Researcher: The binder covers a mostly helical, lysine-rich patch near the C-terminus of a GIY-YIG catalytic domain protein from Bacteroidota. It is an antibody Fv, numbered sequentially along each chain.

Target: MHFVYIIYSQKVDQFYIGETEDIENRLLKHNTGFFKNSFTAKTNDWKLFFSISCYNRTQAQKIEKHIKKMKSRKYIQNLKKHPNISKKLLLKY

Starting design: VH: QVQLQQSAAELARPGASVKMSCKASGYTFTDHAMHWIKQRPGQGLEWIGYIYAKYDVDEYNQKFRDKTTLTADKSSSTAYMQLSSLTSEDSAVYYCAREHPDNDAFDYWGQGTLVTVSA VL: QAVVTQESALTTSPGETVTLTCRSSTGAIITDHNVNWVQEKPDHLFTGLIGGTSSRVPGVPARFSGSLIGDKAALTITGAQTEDEAIYFCALRYSTHHVFGGGTKLTVL

Predicted complex (target, then binder):
Amino acid sequence: MHFVYIIYSQKVDQFYIGETEDIENRLLKHNTGFFKNSFTAKTNDWKLFFSISCYNRTQAQKIEKHIKKMKSRKYIQNLKKHPNISKKLLLKY
Amino acid sequence: QVQLQQSAAELARPGASVKMSCKASGYTFTDHAMHWIKQRPGQGLEWIGYIYAKYDVDEYNQKFRDKTTLTADKSSSTAYMQLSSLTSEDSAVYYCAREHPDNDAFDYWGQGTLVTVSA
Amino acid sequence: QAVVTQESALTTSPGETVTLTCRSSTGAIITDHNVNWVQEKPDHLFTGLIGGTSSRVPGVPARFSGSLIGDKAALTITGAQTEDEAIYFCALRYSTHHVFGGGTKLTVL
């Protein structure tokens, strides 16, 4: 089981998109500065905003890339508001 | 000036189908979800569902899933709702309402389409 | 199925502050319910007032405000005017579905 996850920081008002097998562990790593030179290292208040359960890593990577390519805060908010958007992504990829 | 112009009143027999329209102007049609709402005479409002043309997704109130079909035509900025297997319970005014993408309000409503189902 | 309950009728006077409430049968209303407030004037004239619980639609007078009070959602009209006489509906979002309240008839005398 692989996940695409979207996390949000209120301190910097930013979203970050990634993929992982373990969201809880990955979120802890983001919040403790484990990824020193990453975008997420700038703060420690990351919270899970939305996630997509994928069949495998390849599907998760394709969906992650798609969401990043959109470069749209509004699209990210709409993913949470309209679950059928991500359901269609799971069918496409 | 945002406007939602709905199609004319429908008179139909039980068992028939009707298809009504909601033509949007004054904004980018595909950037907003379009909701459909039912109001029976002297009664409150029932949410039917929505279509979001940009993403080609929809959602239905389960009560209406077998009754209604929501579609949209991006080129004409028009949303459609079809009611099937009409009964007297389907006699109502039906509204389209736009969802604001930032504040989630049903900010603009059409004038309503009256459907009357009689034997 | 969730039931959304509103006062059936309220009366106020010009200049007074009045609060309309909206209650969910499932428990306390929270921000995830994404409360909507809609005004119906005579001849089926519907307009949106508030979305996202407290976000005023652009062009709606500042006297209208939305909030959560205790377990309920509230629409407060600060300094009611005669043109505010209308029926007011709240709607709650339960996941992706919406449920409207029965509406409150506001009379301004």
């Amino acid at each position: 089981m692989h996940f695409v996850y979207i996390i949000y920081s209120q301190k910097v008002d930013q979203f970050y998109i990634g993929e992982t097998e373990d969201i809880e562990n990955r979120l802890l790593k983001h919040n403790t500065g484990f990824f020193k030179n990453s975008f997420t290292a700038k703060t420690n208040d990351w919270k899970l905003f939305f996630s997509i359960s994928c069949y495998n890593r390849t599907q998760a990577q394709k969906i992650e890339k798609h969401i990043k390519k959109m470069k749209s805060r509004k699209y990210i908010q709409n993913l949470k508001k309209h679950p059928n958007i991500s359901k269609k992504l799971l069918l496409k990829y | 000036q945002v406007q939602l112009q709905q199609s004319a009143a429908e008179l139909a027999r039980p068992g028939a189908s009707v298809k009504m329209s909601c033509k949007a102007s004054g904004y980018t049609f595909t950037d907003h979800a379009m909701h459909w709402i039912k109001q029976r005479p002297g009664q409150g409002l029932e949410w039917i569902g929505y279509i979001y043309a940009k993403y080609d997704v929809d959602e239905y109130n389960q009560k209406f899933r077998d009754k209604t079909t929501l579609t949209a035509d991006k080129s004409s900025s028009t949303a459609y709702m079809q009611l099937s297997s009409l009964t007297s319970e389907d006699s109502a005014v039906y509204y389209c309402a736009r969802e604001h993408p930032d504040n989630d309000a049903f900010d603009y409503w059409g004038q309503g389409t009256l459907v009357t189902v009689s034997a | 199925q969730a039931v959304v309950t509103q006062e059936s009728a309220l009366t106020t006077s010009p200049g007074e502050t009045v609060t309309l409430t909206c209650r969910s049968s499932t428990g306390a209303i929270i921000t995830d319910h994404n409360v909507n407030w809609v005004q119906e004037k005579p001849d089926h004239l519907f307009t949106g007032l508030i979305g996202g619980t407290s976000s005023r639609v652009p062009g709606v007078p500042a006297r209208f405000s939305g909030s959560l009070i205790g377990d309920k959602a509230a629409l407060t009209i600060t300094g009611a005017q005669t043109e505010d006489e209308a029926i007011y509906f709240c709607a709650l979002r339960y996941s992706t579905h919406h449920v409207f309240g029965g509406g409150t008839k506001l009379t301004v005398l």

Modeller: Heavy-chain CDR-H2 lies across target Y75, N78, H82, N84, I85 and K88, while CDR-H3 meets target K81. All structures and binding changes here are computed predictions, not measurements.

Researcher: Is heavy-chain A33V + Y55V + light-chain H97V, written A33->V + Y55->V + H97->V, an upgrade or a downgrade?

Modeller: A predicted upgrade, and it becomes the reference. Heavy-chain V33 packs against target H82, which alanine only grazed. Heavy-chain V55 keeps target Y75 and K88 but gives up N78 and I85. The binder shifts, and heavy-chain D31 gains a salt bridge to target K74. Light-chain 97 makes no steady contact. No swap earns the credit alone.

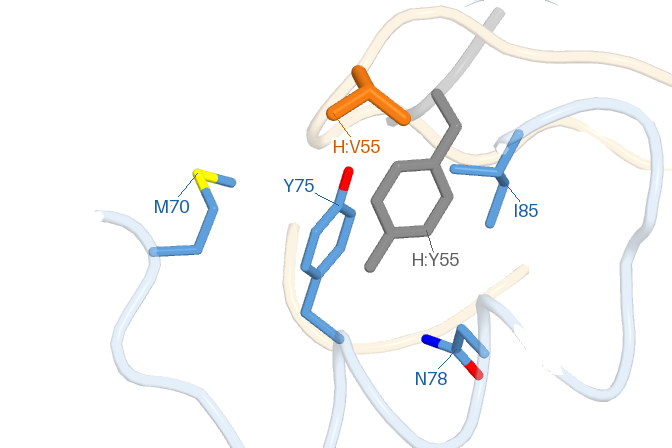
Heavy-chain Y55->V near target Y75, N78 and I85, with the old side chain gray, the new orange and the target blue. Only one of the repeated predictions is pictured each time, with dashes for its possible hydrogen bonds; the discussion ignores those that don't recur across predictions.

Researcher: Is binding preserved, improved or reduced following heavy-chain V55->Y + light-chain I29->V + N34->L?

Modeller: Preserved, by prediction, so the reference stays. Tyrosine regains target N78 and I85, but the pose moves and the heavy-chain D31 and V33 contacts just gained disappear. Neither light-chain position engages the target.

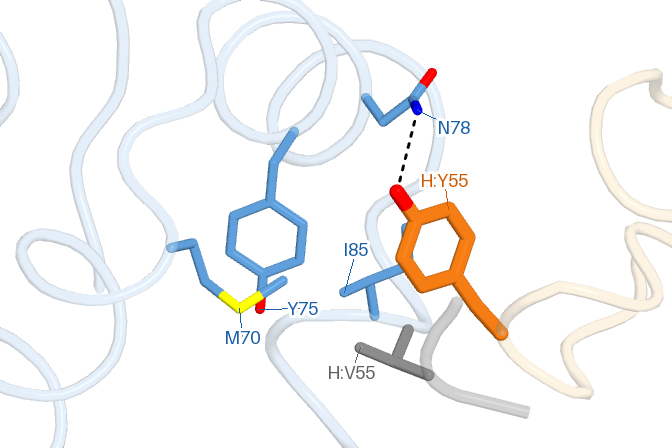
Heavy-chain V55->Y near target Y75, N78 and I85.

Researcher: Does heavy-chain D56->E + D58->H + D104->A weaken binding?

Modeller: Yes, sharply, in the model, and no reliable pose emerges. Heavy-chain D56 and D58 made backbone hydrogen bonds with target K88 and N84. Heavy-chain D104 formed a salt bridge with target K81, which alanine cannot do, though that loss isn't isolated.

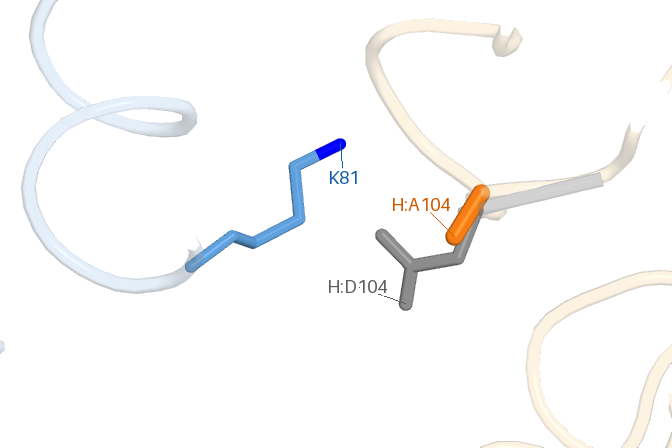
Heavy-chain D104->A by target K81, overlaid on the reference pose.

Researcher: Assess whether heavy-chain Y52->M + D56->W + D102->Q damages binding.

Modeller: It does; predicted binding suffers badly, and the placement is uncertain. Heavy-chain Y52 lay against target Y75, N78 and I85 and hydrogen-bonded to N78. Methionine lacks its ring and hydroxyl, and tryptophan adds bulk near target K88. Heavy-chain D102 only brushed target Q77.

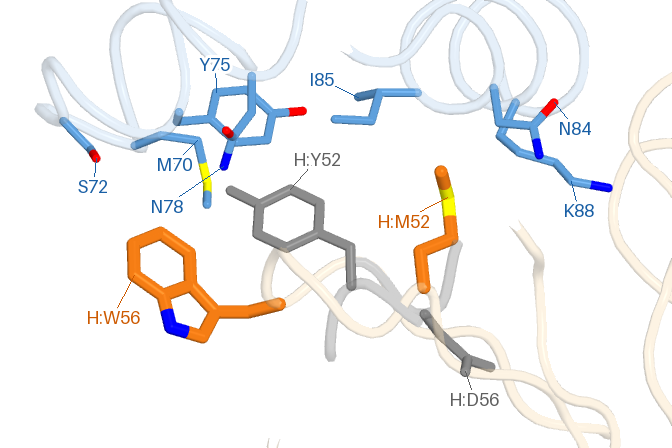
Heavy-chain Y52->M + D56->W near target Y75, N78, I85 and K88.

Researcher: With heavy-chain V33->D + Y52->F + D58->E, does the binder hold on any differently?

Modeller: Yes, it is predicted to lose much of its hold. Heavy-chain D33 adds hydrogen bonds to target N78 and H82, and E58 keeps its backbone bond. But phenylalanine drops the hydroxyl's bond to target N78, and heavy-chain E99 and H100 lose bonds to target H82 and K81. Burying a charge at 33 may also be costly.

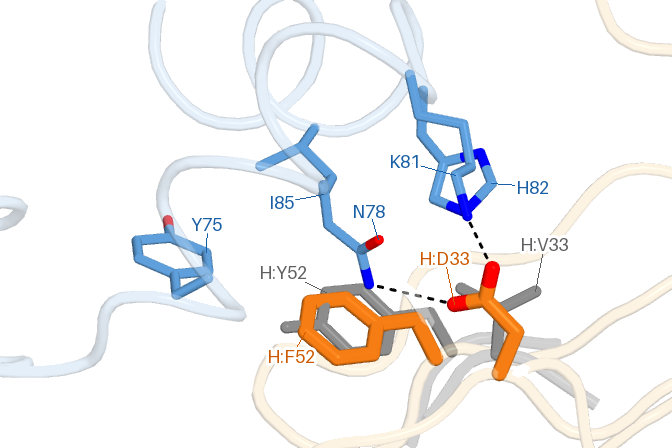
Heavy-chain Y52->F + V33->D near target N78, K81 and H82.

Researcher: Is heavy-chain V33->I an upgrade or a downgrade?

Modeller: A large predicted downgrade. Isoleucine touches target N78 as well as H82, yet heavy-chain E99 loses its salt bridge to target K81, and heavy-chain H100 its backbone bond there. The space seems tight enough that one extra carbon disturbs CDR-H3.

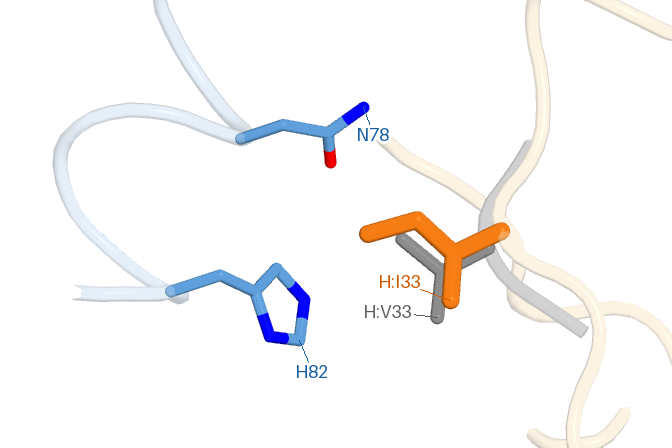
Heavy-chain V33->I beside target N78 and H82.

Researcher: Does light-chain N34->L preserve, improve or reduce binding?

Modeller: It improves predicted binding and becomes the reference. Neither side chain makes steady contact with the target, so the contacts don't explain the gain.

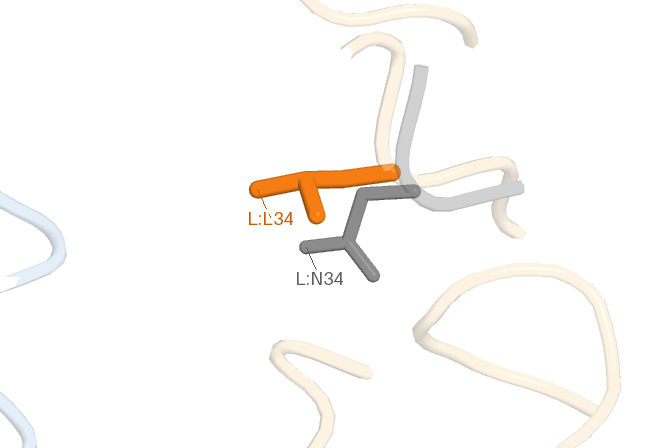
Light-chain N34->L, with no target residue near enough to show.

Researcher: Does heavy-chain V55->Y alone weaken binding?

Modeller: Yes, in the prediction. Tyrosine again reaches target N78 and I85, but the binder shifts, pulling heavy-chain D31 off target K74 and heavy-chain V33 off target H82. Valine probably allows a better overall fit. Earlier, light-chain N34->L may have masked this cost.

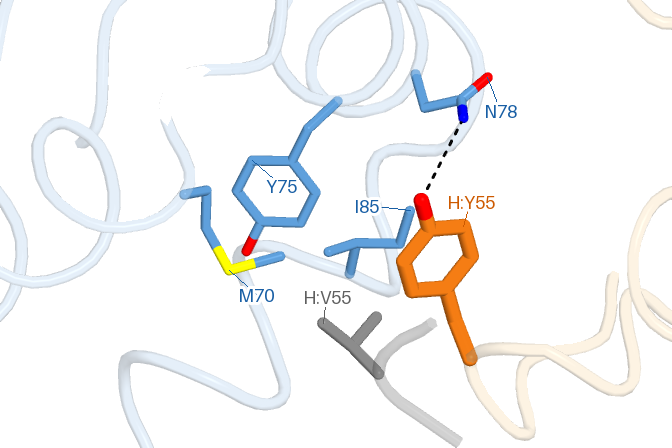
Heavy-chain V55->Y beside target M70, Y75, N78 and I85.

Researcher: Assess whether heavy-chain E59->D damages binding.

Modeller: It doesn't; modelled binding is stable, and the reference is unchanged. The shorter acid loses its hydrogen bond to target N84, while heavy-chain V55 picks up target I85. That bond looks dispensable.

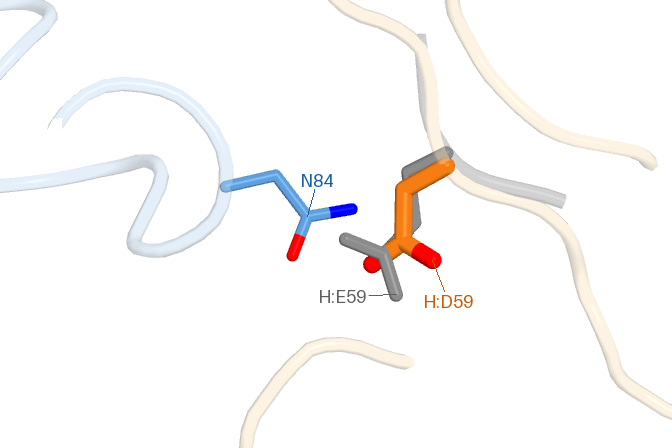
Heavy-chain E59->D by target N84.

Researcher: Does heavy-chain E59->D + light-chain I29->V + I30->T change the hold?

Modeller: Not really; the prediction is about the same, so none is carried forward. Heavy-chain D59 rests against target N84 without the hydrogen bond, and both light-chain positions stay out of steady contact.

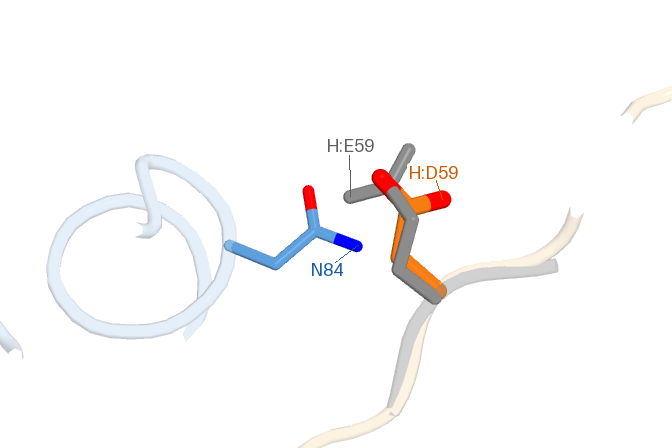
Heavy-chain E59->D next to target N84.

Researcher: Upgrade or downgrade for heavy-chain Y52->F + V55->Y + V57->I?

Modeller: A predicted downgrade. Phenylalanine loses target Y75, I85 and the hydrogen bond to N78, and isoleucine trades target K88 for H82. The pose shifts, costing the same heavy-chain D31 and V33 contacts that tyrosine at 55 cost alone.

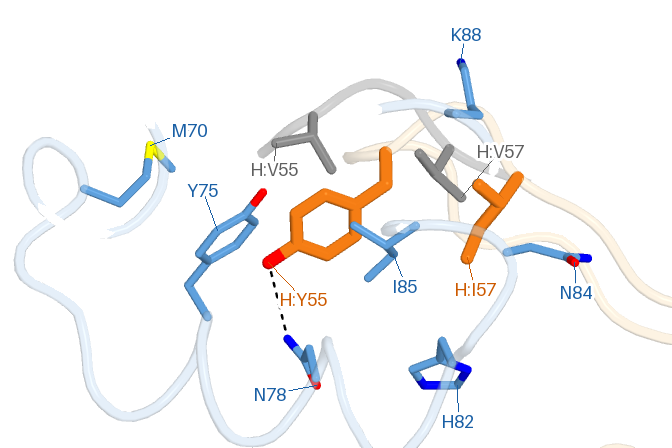
Heavy-chain V55->Y + V57->I near target Y75, H82, N84 and I85.

Researcher: Is binding preserved, improved or reduced following heavy-chain D31->A + V57->I + D102->E?

Modeller: Greatly reduced, in the model. Alanine still touches target K74 but cannot form the salt bridge. Isoleucine keeps valine's partners, and the longer glutamate leans on target Q77. The lost charge may matter, but these modest changes don't fully explain the drop.

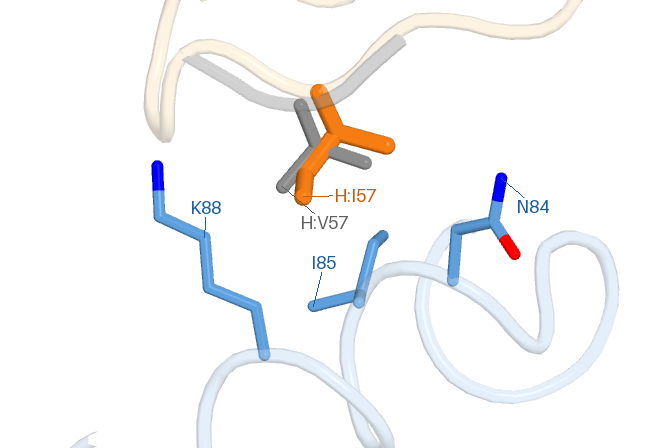
Heavy-chain V57->I against target N84, I85 and K88.

Researcher: Does heavy-chain H32->E + V55->Y + P101->Y weaken binding?

Modeller: It is predicted to. Heavy-chain 32 loses its faint contact with target K74, despite the opposite charge. Heavy-chain Y101 gains a hydrogen bond to target Q77 but loses proline's backbone bond to K81. The shift seen with heavy-chain Y55 recurs.

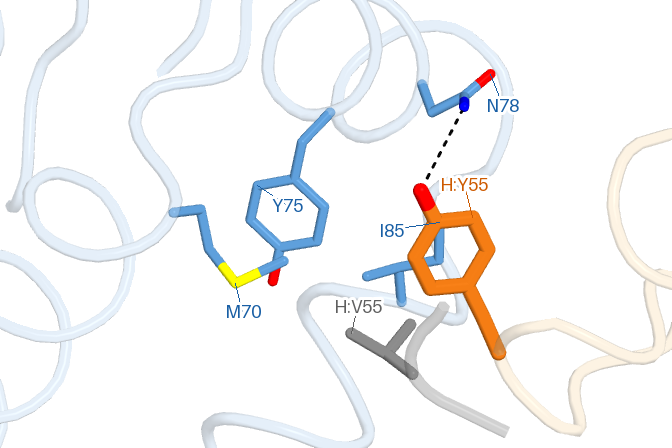
Heavy-chain V55->Y near target M70, Y75 and N78.

Researcher: Assess whether heavy-chain K54->E + V55->Y + V57->I damages binding.

Modeller: It does; computed binding suffers severely. Heavy-chain K54 lay against target M70 and Y75, probably through its long hydrocarbon stem, and glutamate loses both. Heavy-chain Y55 again reaches target N78 and I85, and I57 trades target K88 for H82. Heavy-chain V33 and Y50 both leave that histidine.

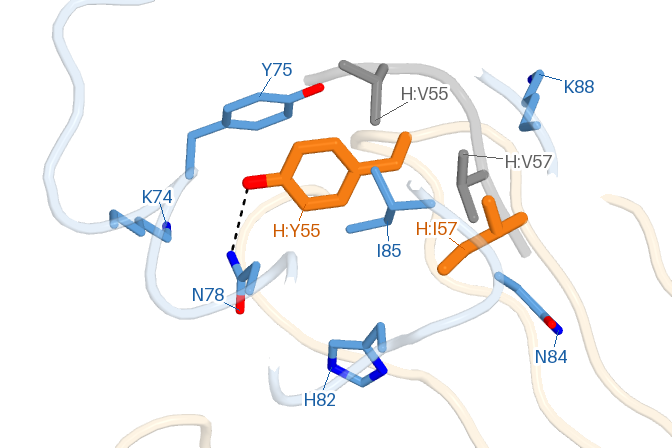
Heavy-chain V55->Y + V57->I near target N78, H82, I85 and K88.

Researcher: With heavy-chain D31->T + V33->L + Y50->A, is the hold any different?

Modeller: Yes, the predicted hold is far weaker, with no trustworthy pose. Threonine removes the charge facing target K74, alanine strips a ring from target H82, and leucine may crowd that same histidine. Their shares can't be separated.

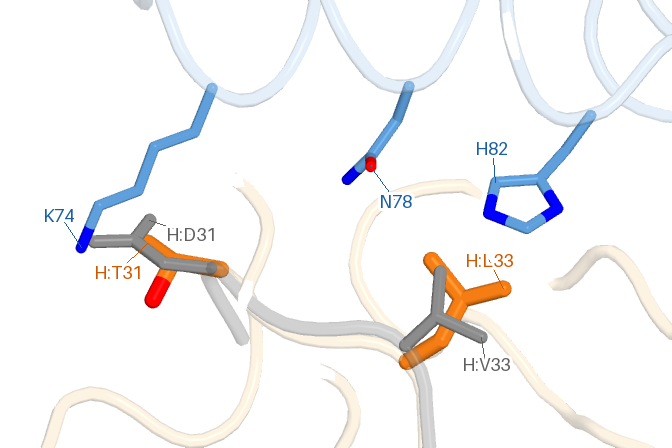
Heavy-chain D31->T + V33->L near target K74, N78 and H82.

Researcher: Is heavy-chain Y52->F + V57->R + D58->V an upgrade or a downgrade?

Modeller: A steep predicted downgrade, and the model can't place the binder with confidence. Heavy-chain V57 nestled against target N84, I85 and K88, where a long, positive arginine plausibly fits poorly. Phenylalanine cannot hydrogen-bond to target N78, and valine may disturb the backbone that bonded to target N84.

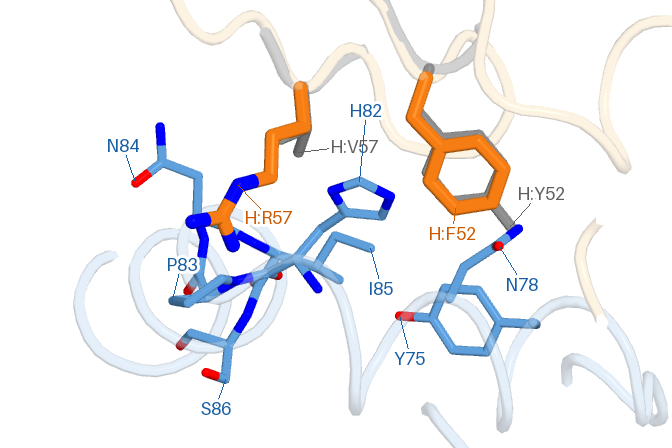
Heavy-chain V57->R + Y52->F near target N78, N84 and I85, overlaid on the reference pose.

Researcher: Does heavy-chain E59->D + H100->D + light-chain I29->V preserve, improve or reduce binding?

Modeller: It improves predicted binding and becomes the reference. Heavy-chain D100 only grazes target K81, losing a backbone bond. Target K74 exchanges its salt bridge with heavy-chain D31 for a hydrogen bond with heavy-chain H32, and heavy-chain V55 and P101 gain target I85 and Q77. The other two swaps appeared in a neutral design, so H100->D is the likeliest contributor, perhaps through added negative charge near the lysines, but it isn't isolated.

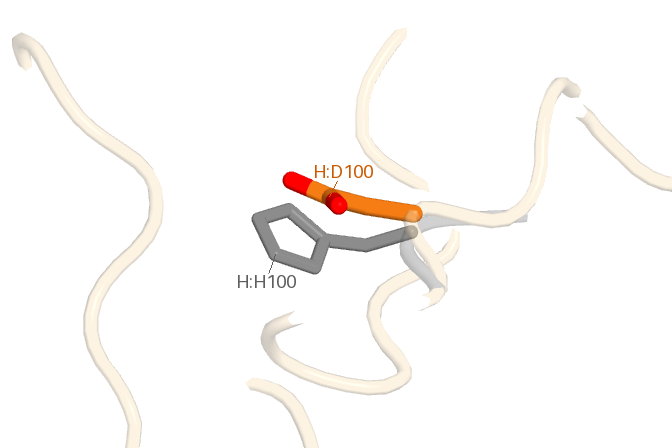
Heavy-chain H100->D, with no target residue near enough to show.

Researcher: Which design is best overall?

Modeller: That one, predicted to bind far better than the start, with a confident interface. It carries heavy-chain A33->V + Y55->V + E59->D + H100->D and light-chain I29->V + N34->L + H97->V.

Final design: VH: QVQLQQSAAELARPGASVKMSCKASGYTFTDHVMHWIKQRPGQGLEWIGYIYAKVDVDDYNQKFRDKTTLTADKSSSTAYMQLSSLTSEDSAVYYCAREDPDNDAFDYWGQGTLVTVSA VL: QAVVTQESALTTSPGETVTLTCRSSTGAVITDHLVNWVQEKPDHLFTGLIGGTSSRVPGVPARFSGSLIGDKAALTITGAQTEDEAIYFCALRYSTVHVFGGGTKLTVL

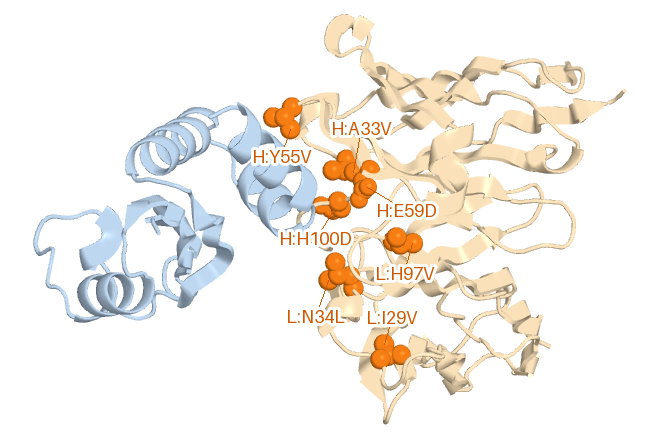
The final complex, with the target pale blue, the binder pale orange and the changed side chains as orange spheres.

Researcher: What does this target want from a binder?

Modeller: The predictions favor a compact heavy-chain surface with acidic partners for the lysines. Valines at heavy-chain 33, 55 and 57 fit against target H82, Y75 and I85 respectively. Heavy-chain Y52 supplies a ring for target Y75 and a hydroxyl for N78, while heavy-chain Y50 covers target H82 and heavy-chain K54 covers target M70. Heavy-chain E99 and D104 pair with target K81, and heavy-chain D31 and H32 meet target K74, though a salt bridge there isn't essential. Support for many of these rests on combined swaps.

The predictions most clearly disfavor isoleucine at heavy-chain 33 and tyrosine at 55, both of which add local contacts while losing others. Every design replacing heavy-chain Y52, D56, V57 or D58 also fares worse, always alongside other swaps. Heavy-chain 59 accepts either acid, and leucine is favored at light-chain 34 despite making no steady contact.